# Mutating a Nanobody Against Spastin: Questions and Predictions

Target, spastin (possibly one domain of it), numbered from the first residue shown: MGSMEAERVRVFHKQAFEYISIALRIDEDEKAGQKEQAVEWYKKGIEELEKGIAVIVTGQGEQCERARRLQAKMMTNLVMAKDRLQLLE

Starting binder, a nanobody (VHH), numbered the same way: QVQLQESGGGLVQAGGSLRLSCAASGITLSSYDGAWYRQTPGKQRERIAIIYRSGRTRYVDSVKGRFTISRDDAKNTMYLQMNSLIPEDTAVYYCNLETVEDGDLSQFWGRGTQVTVSS

Predicted structure:
Amino acid sequence: MGSMEAERVRVFHKQAFEYISIALRIDEDEKAGQKEQAVEWYKKGIEELEKGIAVIVTGQGEQCERARRLQAKMMTNLVMAKDRLQLLE
Amino acid sequence: QVQLQESGGGLVQAGGSLRLSCAASGITLSSYDGAWYRQTPGKQRERIAIIYRSGRTRYVDSVKGRFTISRDDAKNTMYLQMNSLIPEDTAVYYCNLETVEDGDLSQFWGRGTQVTVSS
């Protein structure tokens, strides 16, 4: 049970990072007309971060403790992603 | 050890200007996205300007046209030029550097500098 929740957190984190990495690359690009694409990728990444943060990880052991630490990192990433999204909108 | 040191804050009359500086040591500033945040008591910290590694900049609407973020790579220093200041700009201003590395966000924060705009 606890290891299933920990795995879910890891999957959401990985998916969120993939989306946010795409958004960051587009956001930094000088090419015109790509702002809306970055917005969409940030929104996708934010959704995955929120899903991962919402997982309830109550088990004991190293995997669960690592997952809870990862959730804390995801909260920091969420604030960053929302801050960048706000500058584009 | 990474350190960000803000300077240039203070008391200024409405309509005046200030230039904030953020000197970085222990890292190369141009390898990060740079930003200025501000915070008033009882409110959450707000990012008001960003300078991307590419040099491109973005601003929130409330400071567009009045504030300019910039950096000097040779001095490893980031700046915020603040013109046409109004009392609503009163806040503690923080510099921030951030990057994403190996799936993780890395951030560094300055300690903040007070800006007070009197009417």

All structures and effects below are computed, not measured: each reported effect rests on how a structure prediction model rates the interface.

1. I'm planning to introduce two mutations into the starting design, alanine in place of Gly34 and tyrosine in place of Val100. What happens to binding? Gly34, in CDR1, has no steady contact with the target. Val100, in CDR3, packs on the target's Phe17 and Leu24.

Prediction: Binding increases, by a plain margin, and the double mutant becomes the current lead. Tyr100 now reaches Phe17, Ile20, Leu24 and Met80 of the target, while Ala34 still touches nothing there. Elsewhere, the binder's Ile50 gains packing on Arg84 and Arg58 gains a hydrogen bond to the backbone of Asp27, but Arg53 loses its salt bridge with Glu28. The larger aromatic side chain probably covers more of this nonpolar patch, though the two mutations are not separated here.

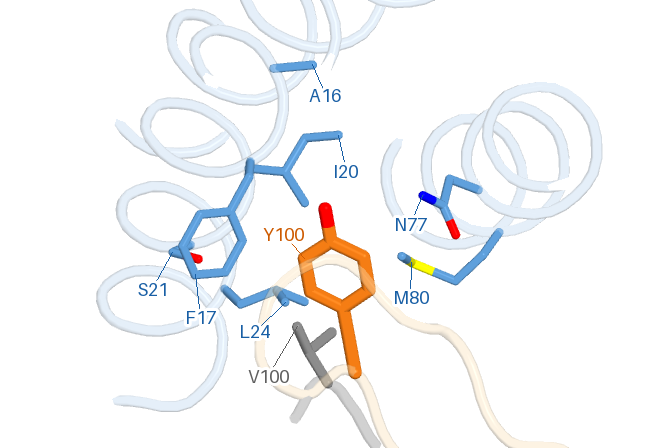
Tyrosine (orange) in place of Val100 (gray), with the target's Phe17, Ile20, Leu24 and Met80 among the residues in blue. Here and below, any dashes link polar atoms that lie close in one sampled model; the text goes by what most predictions agree on, which may be fewer bonds.

2. Is phenylalanine in place of Tyr32 deleterious to binding of the target? Tyr32 sits in CDR1 and makes no steady contact with the target. The mutation removes only the ring's hydroxyl.

Prediction: No, it is neutral, and the current lead stays as it is. Phe32 makes no steady target contact either. With nothing touching the target before or after, a small effect is unsurprising.

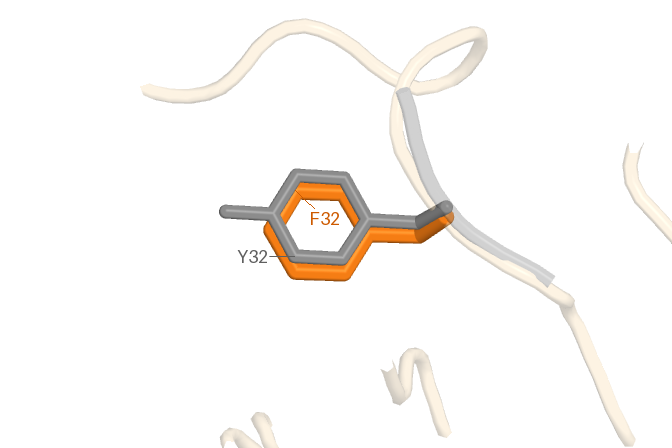
Phenylalanine in place of Tyr32, with no target residue close enough to be drawn.

3. How would tyrosine in place of Leu105 change the interaction with the target? Leu105 is in CDR3, where it packs on the target's Thr76 and Met80.

Prediction: It would weaken it severely, so the current lead keeps Leu105. The model cannot settle on a placement for this variant, which leaves no new contacts to interpret. One possible reason is that the polar hydroxyl at the tip of the tyrosine ring is poorly accommodated near Met80.

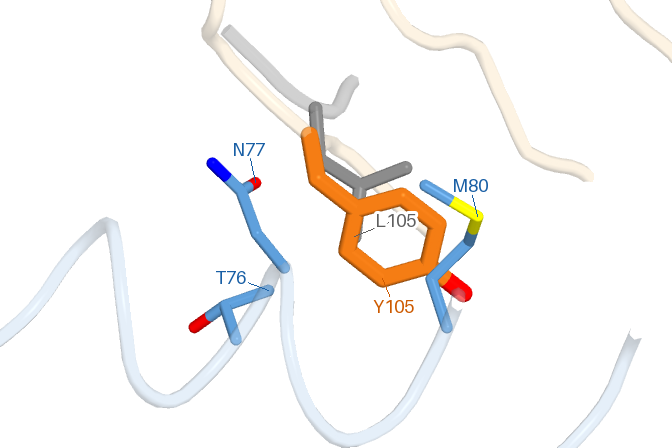
Tyrosine in place of Leu105, with the target's Thr76, Asn77 and Met80.

4. Would you expect lysine in place of Arg56 to destabilise the binder–target complex? Arg56 is in CDR2. Its side chain hydrogen-bonds to the backbone of the target's Asp27 and packs on Glu28.

Prediction: No, complex stability likely stays the same, and the current lead is unchanged. Lys56 makes the same hydrogen bond and the same packing contact. Both side chains are long and positively charged, which probably explains why they are interchangeable beside acidic residues.

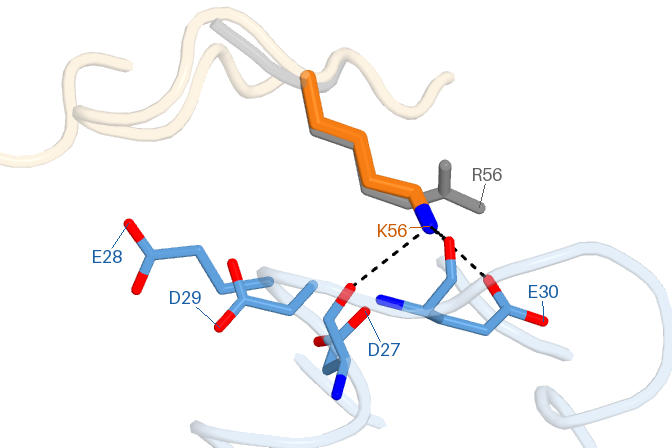
Lysine in place of Arg56, with the target's Asp27, Glu28, Asp29 and Glu30.

5. In the computational model, does lysine in place of Tyr52, combined with asparagine in place of Arg56, tighten or loosen the complex with the target? Both positions are in CDR2. Tyr52 hydrogen-bonds to the target's Asp27 and packs on Asp27 and Glu28; Arg56 hydrogen-bonds to the backbone of Asp27 and packs on Glu28.

Prediction: Neither; the modelled complex is about as good as before, and the current lead stands. Lys52 forms a salt bridge with Asp27, hydrogen-bonds to its backbone and packs on Glu28. Asn56 hydrogen-bonds to the backbone of Glu28 and packs on Glu30, and the binder's Ser54 gains a hydrogen bond to Glu28. The new polar and charged contacts may make up for the lost ones, but the pair cannot show what either mutation does alone.

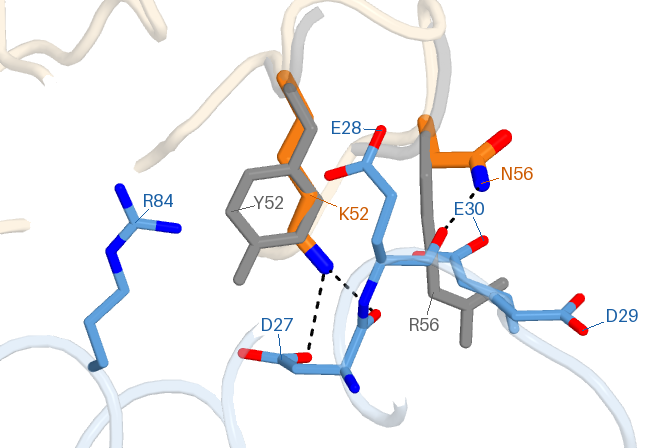
Lysine in place of Tyr52 and asparagine in place of Arg56, with the target's Asp27, Glu28, Asp29, Glu30 and Arg84.

6. I'm planning to introduce glutamine in place of Tyr100. What happens to binding? In the current lead, this CDR3 tyrosine packs on the target's Phe17, Ile20, Leu24 and Met80.

Prediction: Binding decreases, plainly, and Tyr100 stays. Gln100 still packs on Phe17 and Leu24 and gains a hydrogen bond to Ser21, but it loses Ile20 and Met80. Around it, Glu98 now packs on Met80 and Asp104 hydrogen-bonds to His13 and Asn77, while Ile50 loses Arg84, Leu105 loses Thr76 and the backbone of Gly103 loses its hydrogen bond to Asn77. A flexible polar chain is probably a poor substitute for an aromatic ring on this nonpolar surface.

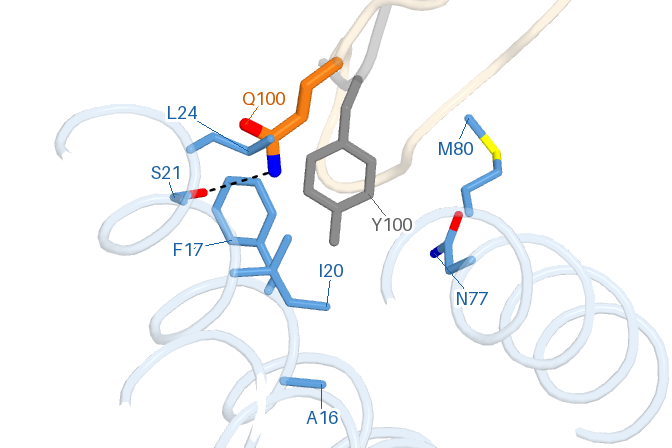
Glutamine in place of Tyr100, with the target's Phe17, Ile20, Ser21, Leu24 and Met80 among the residues drawn.

7. Is lysine in place of Tyr100 deleterious to binding of the target? The tyrosine being replaced is the same one, resting on Phe17, Ile20, Leu24 and Met80 of the target.

Prediction: Yes, strongly deleterious, and the current lead is retained. The complex is no longer modelled with confidence, so the contacts of Lys100 cannot be read. The likely problem is a positive charge placed against a mostly nonpolar patch, where it has little to pair with.

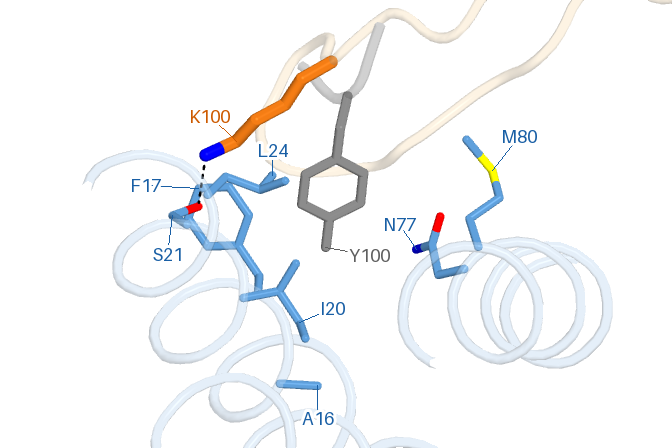
Lysine in place of Tyr100, with the target's Phe17, Ile20, Leu24 and Met80 among the residues drawn.

8. How would tyrosine in place of Arg56 change the interaction with the target? Arg56, in CDR2, hydrogen-bonds to the backbone of the target's Asp27 and packs on Glu28.

Prediction: It would weaken it severely, so Arg56 remains in the current lead. No trustworthy arrangement of the two chains emerges, and no new contacts can be described. A bulky, rigid ring may simply fit badly at this spot.

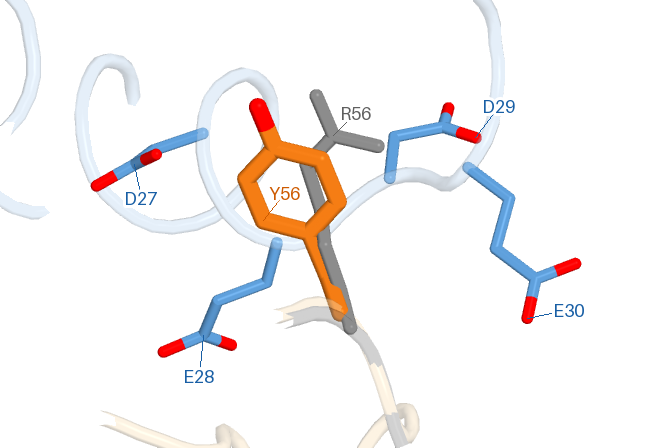
Tyrosine in place of Arg56, laid onto the earlier design's pose, with the target's Asp27, Glu28, Asp29 and Glu30.

9. Would you expect asparagine in place of Tyr52, together with glycine in place of Asp104, to destabilise the binder–target complex? Tyr52, in CDR2, hydrogen-bonds to the target's Asp27 and packs on Asp27 and Glu28. Asp104, in CDR3, forms a salt bridge with the target's Lys73.

Prediction: Yes, the complex is likely destabilised, and by a large margin; the current lead stands. The model gives no dependable pose, so neither new residue has readable contacts. Glycine has no side chain to offer Lys73, and asparagine is smaller than tyrosine, so both changes could contribute. This trial cannot divide the loss between them.

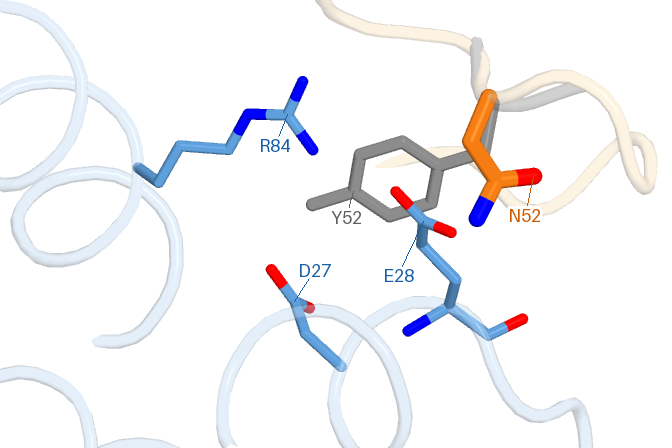
Asparagine in place of Tyr52, laid onto the earlier design's pose, with the target's Asp27, Glu28 and Arg84.

10. In the computational model, does tryptophan in place of Tyr100 tighten or loosen the complex with the target? Tyr100 packs on the target's Phe17, Ile20, Leu24 and Met80, and tryptophan offers a larger aromatic surface.

Prediction: It loosens the complex, plainly, and Tyr100 is kept. Trp100 holds all four contacts and adds Asn77, and the binder's Asp104 gains packing on Lys73. The only listed loss is the packing of Ile50 on Arg84. The contacts do not really explain the decline; the bulkier ring may fit less comfortably.

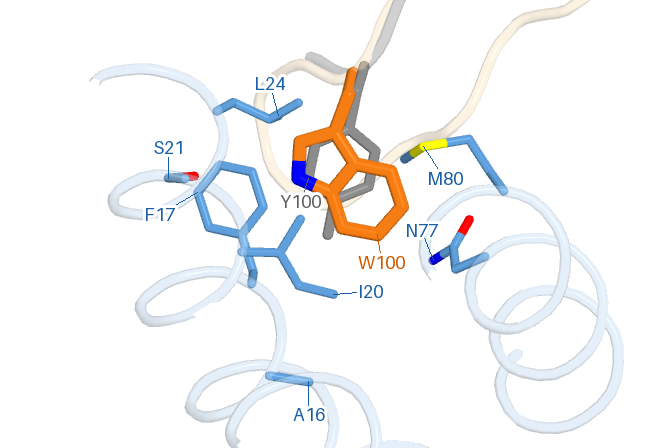
Tryptophan in place of Tyr100, with the target's Phe17, Ile20, Leu24, Asn77 and Met80 among the residues drawn.

11. I'm planning to introduce threonine in place of Ser54. What happens to binding? Ser54 is in CDR2, and its side chain hydrogen-bonds to the backbone of the target's Glu28.

Prediction: Binding stays put, and so does the current lead. Thr54 makes the same hydrogen bond to the backbone of Glu28. Threonine keeps the hydroxyl and adds only a methyl group, which is probably why so little changes.

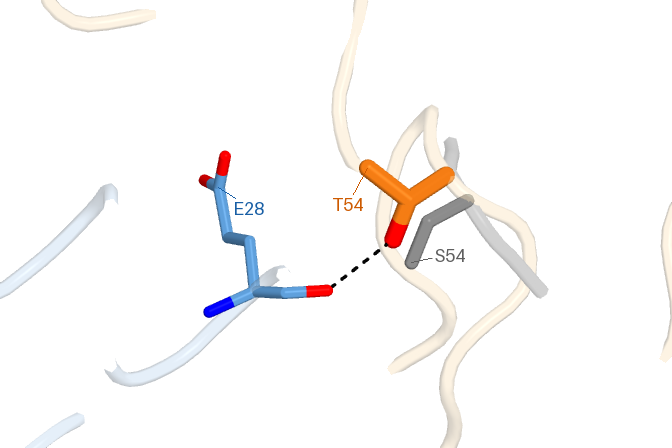
Threonine in place of Ser54, with the target's Glu28.

12. Is phenylalanine in place of Tyr100 deleterious to binding of the target? The ring stays and only its hydroxyl goes. Tyr100 packs on Phe17, Ile20, Leu24 and Met80 of the target.

Prediction: Yes, plainly deleterious, so the current lead still carries Tyr100. Phe100 keeps all four contacts and adds Asn77, and Asp104 again gains packing on Lys73. The contact list therefore gives no reason for the loss. Since the hydroxyl is all that was removed, it seems to help in some way the contacts do not show.

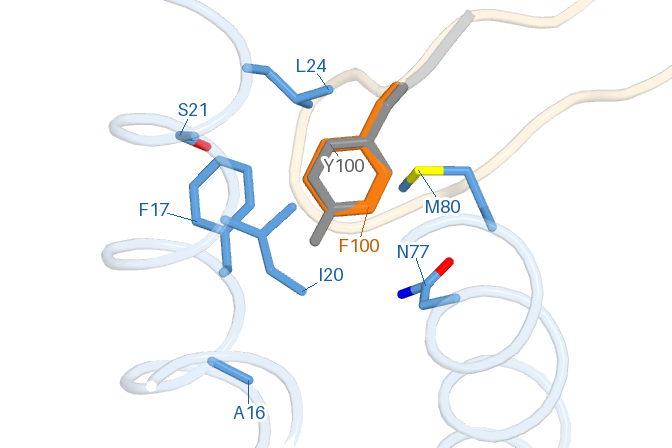
Phenylalanine in place of Tyr100, with the target's Phe17, Ile20, Leu24, Asn77 and Met80 among the residues drawn.

13. How would proline in place of Leu105 change the interaction with the target? Leu105, in CDR3, packs on the target's Thr76 and Met80.

Prediction: It would weaken it severely, and Leu105 stays in the current lead. The predicted complex is too uncertain to yield contacts. Proline is nonpolar like leucine, but it stiffens the backbone, which may keep the loop from taking the shape it needs.

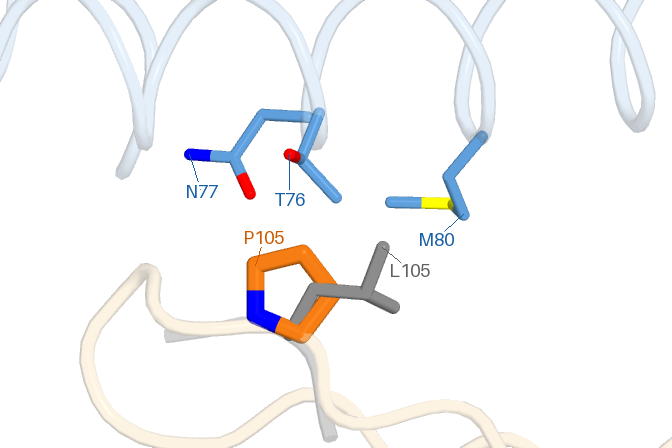
Proline in place of Leu105, with the target's Thr76, Asn77 and Met80.

14. Would you expect glutamate in place of Tyr52 to destabilise the binder–target complex? Tyr52, in CDR2, hydrogen-bonds to the target's Asp27 and packs on Asp27 and Glu28.

Prediction: Yes, the complex is likely destabilised, by a large margin, and the current lead is unaltered. The model offers no reliable pose and hence no contacts for Glu52. Repulsion is the probable cause: the mutation brings a negative charge to a place where the target already presents two.

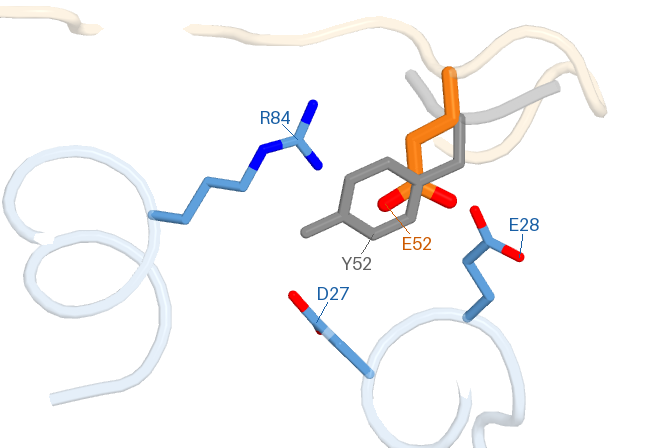
Glutamate in place of Tyr52, with the target's Asp27, Glu28 and Arg84.

15. In the computational model, does phenylalanine in place of Leu105 tighten or loosen the complex with the target? Leu105 packs on the target's Thr76 and Met80 from its place in CDR3.

Prediction: It tightens the complex by a large margin, and this variant becomes the current lead. Phe105 packs on Ile20, Asn77 and Met80, and its backbone hydrogen-bonds to Asn77. Asp104 trades its salt bridge with Lys73 for packing on that residue and gains hydrogen bonds to His13 and Asn77. Ile50 loses Arg84, and Tyr100 loses Met80. A ring that is both large and nonpolar probably suits this surface well.

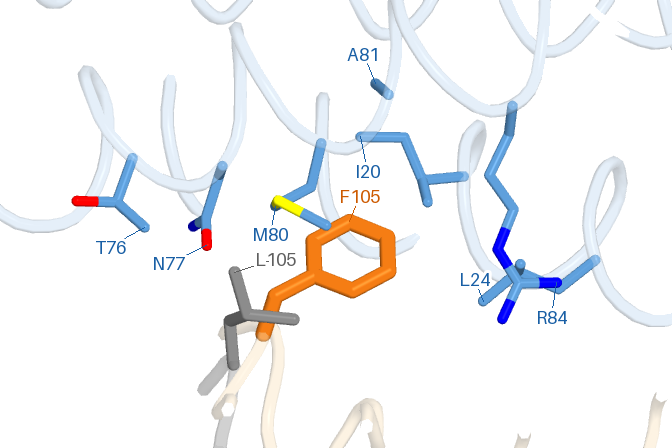
Phenylalanine in place of Leu105, with the target's Ile20, Thr76, Asn77 and Met80 among the residues drawn.

16. I'm planning to introduce leucine in place of Arg56. What happens to binding? In the new lead, Arg56 hydrogen-bonds to the backbone of the target's Glu30 and packs on the same residue.

Prediction: Binding stays put, and the current lead is kept. Leu56 packs on Glu28 and Glu30 but makes no hydrogen bond. The charge at this position is apparently dispensable, perhaps because packing by a flexible side chain is enough.

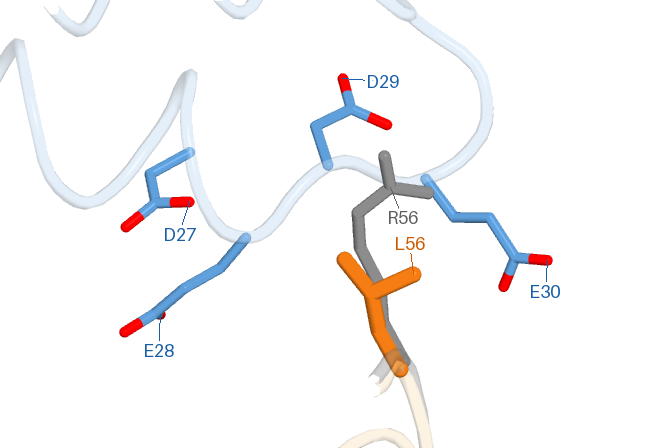
Leucine in place of Arg56, with the target's Asp27, Glu28, Asp29 and Glu30.

17. Is asparagine in place of Tyr52 deleterious to binding of the target, now that it is introduced alone? Tyr52 still hydrogen-bonds to Asp27 and packs on Asp27 and Glu28.

Prediction: Yes, plainly deleterious, and Tyr52 stays in the current lead. Asn52 has only a marginal contact with Glu28, and the binder's Arg58 loses its hydrogen bond to the backbone of Asp27. The shorter side chain probably cannot replace what the tyrosine ring and hydroxyl supply.

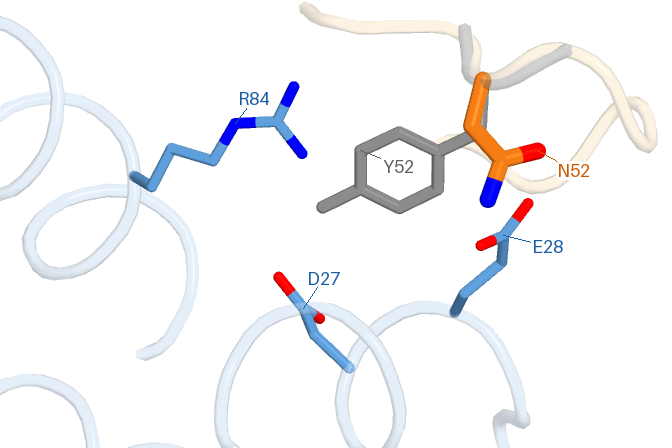
Asparagine in place of Tyr52, with the target's Asp27, Glu28 and Arg84.

18. How would alanine in place of Gly103 change the interaction with the target? Gly103 is in CDR3, and its backbone hydrogen-bonds to the target's His13 and Asn77.

Prediction: It would weaken it severely, so the current lead keeps Gly103. On paper the contacts look healthy: Ala103 retains both backbone hydrogen bonds and adds packing on Phe17, and Asp104 gains a salt bridge with Lys73. Only the packing of Arg58 on Leu87 is lost. The contacts do not account for the size of the drop; the loop may need glycine's extra backbone freedom.

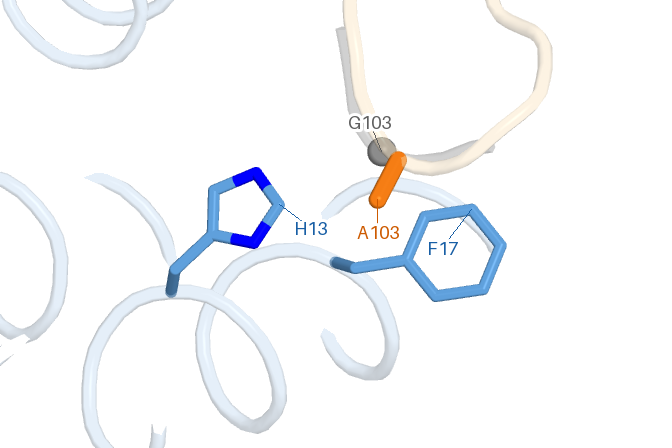
Alanine in place of Gly103, with the target's His13 and Phe17.

19. Would you expect asparagine in place of Ser106 to destabilise the binder–target complex? Ser106 lies in CDR3, next to Phe105, and has no steady contact with the target.

Prediction: No, the complex is likely stabilised, by a plain margin, and this variant becomes the current lead. Asn106 does not touch the target steadily either. The one listed gain is elsewhere, a hydrogen bond from Ser54 to the backbone of Glu28. That hardly explains the improvement, so its cause remains open.

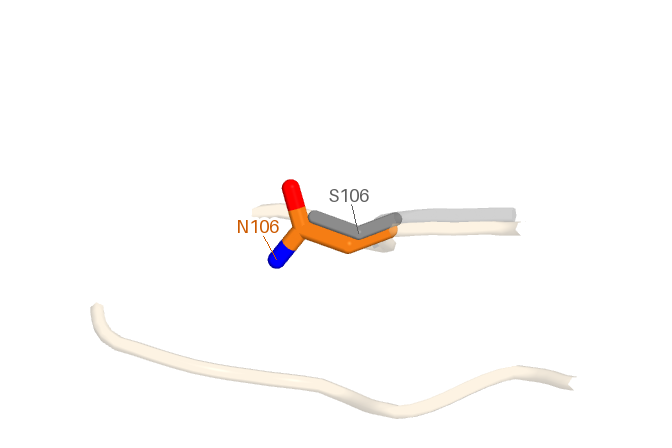
Asparagine in place of Ser106, with no target residue close enough to be drawn.

The best design overall is this last lead, which carries Ala34, Tyr100, Phe105 and Asn106. It is predicted to be far better than the starting design.

Final design: QVQLQESGGGLVQAGGSLRLSCAASGITLSSYDAAWYRQTPGKQRERIAIIYRSGRTRYVDSVKGRFTISRDDAKNTMYLQMNSLIPEDTAVYYCNLETYEDGDFNQFWGRGTQVTVSS

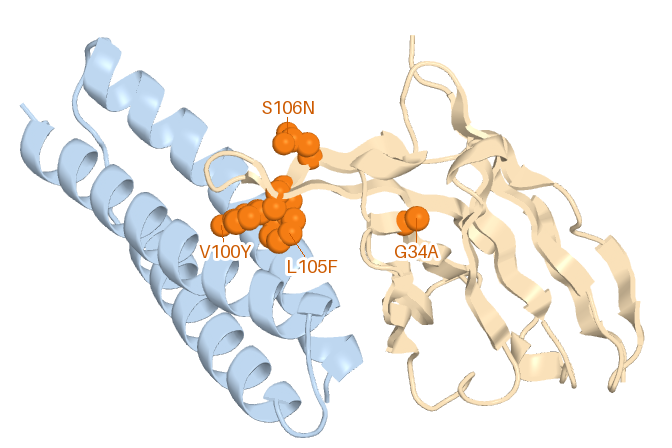
The whole final complex, with the target in pale blue, the binder in pale orange and the side chains that differ from the start as orange spheres.

## What this target wants from a binder

The predictions favor a binder that meets two different surfaces. The first is the mostly nonpolar patch around the target's Phe17, Ile20, Leu24 and Met80, which CDR3 covers. Position 105 favors phenylalanine; leucine is acceptable, while tyrosine and proline are both predicted to be very costly. Position 100 favors tyrosine. Phenylalanine, tryptophan and glutamine all do worse there, and lysine does far worse, though all four were tried before Phe105 arrived. The two neighboring positions therefore want different rings: one with a hydroxyl, one without.

The second surface is acidic, around Asp27, Glu28 and Glu30, and CDR2 faces it. Position 52 favors tyrosine. Asparagine is weaker and glutamate far worse, while lysine holds level, though only when tested alongside asparagine at position 56. Position 56 is forgiving: arginine, lysine and leucine perform alike, but tyrosine should be avoided. At position 54, serine and threonine are equivalent. Arg58, never varied, pairs with Asp27 in the final model.

Between these surfaces, Gly103 is best left alone. Asp104 is worth keeping for its contacts with His13, Asn77 and Lys73, although its loss was tested only together with a change at Tyr52. Asn106 helps without a visible reason, and the share of Ala34 in the first gain is unknown.

In short, the predictions favor large aromatic side chains on the nonpolar patch, no added negative charge facing Asp27 and Glu28, and caution with the CDR3 backbone.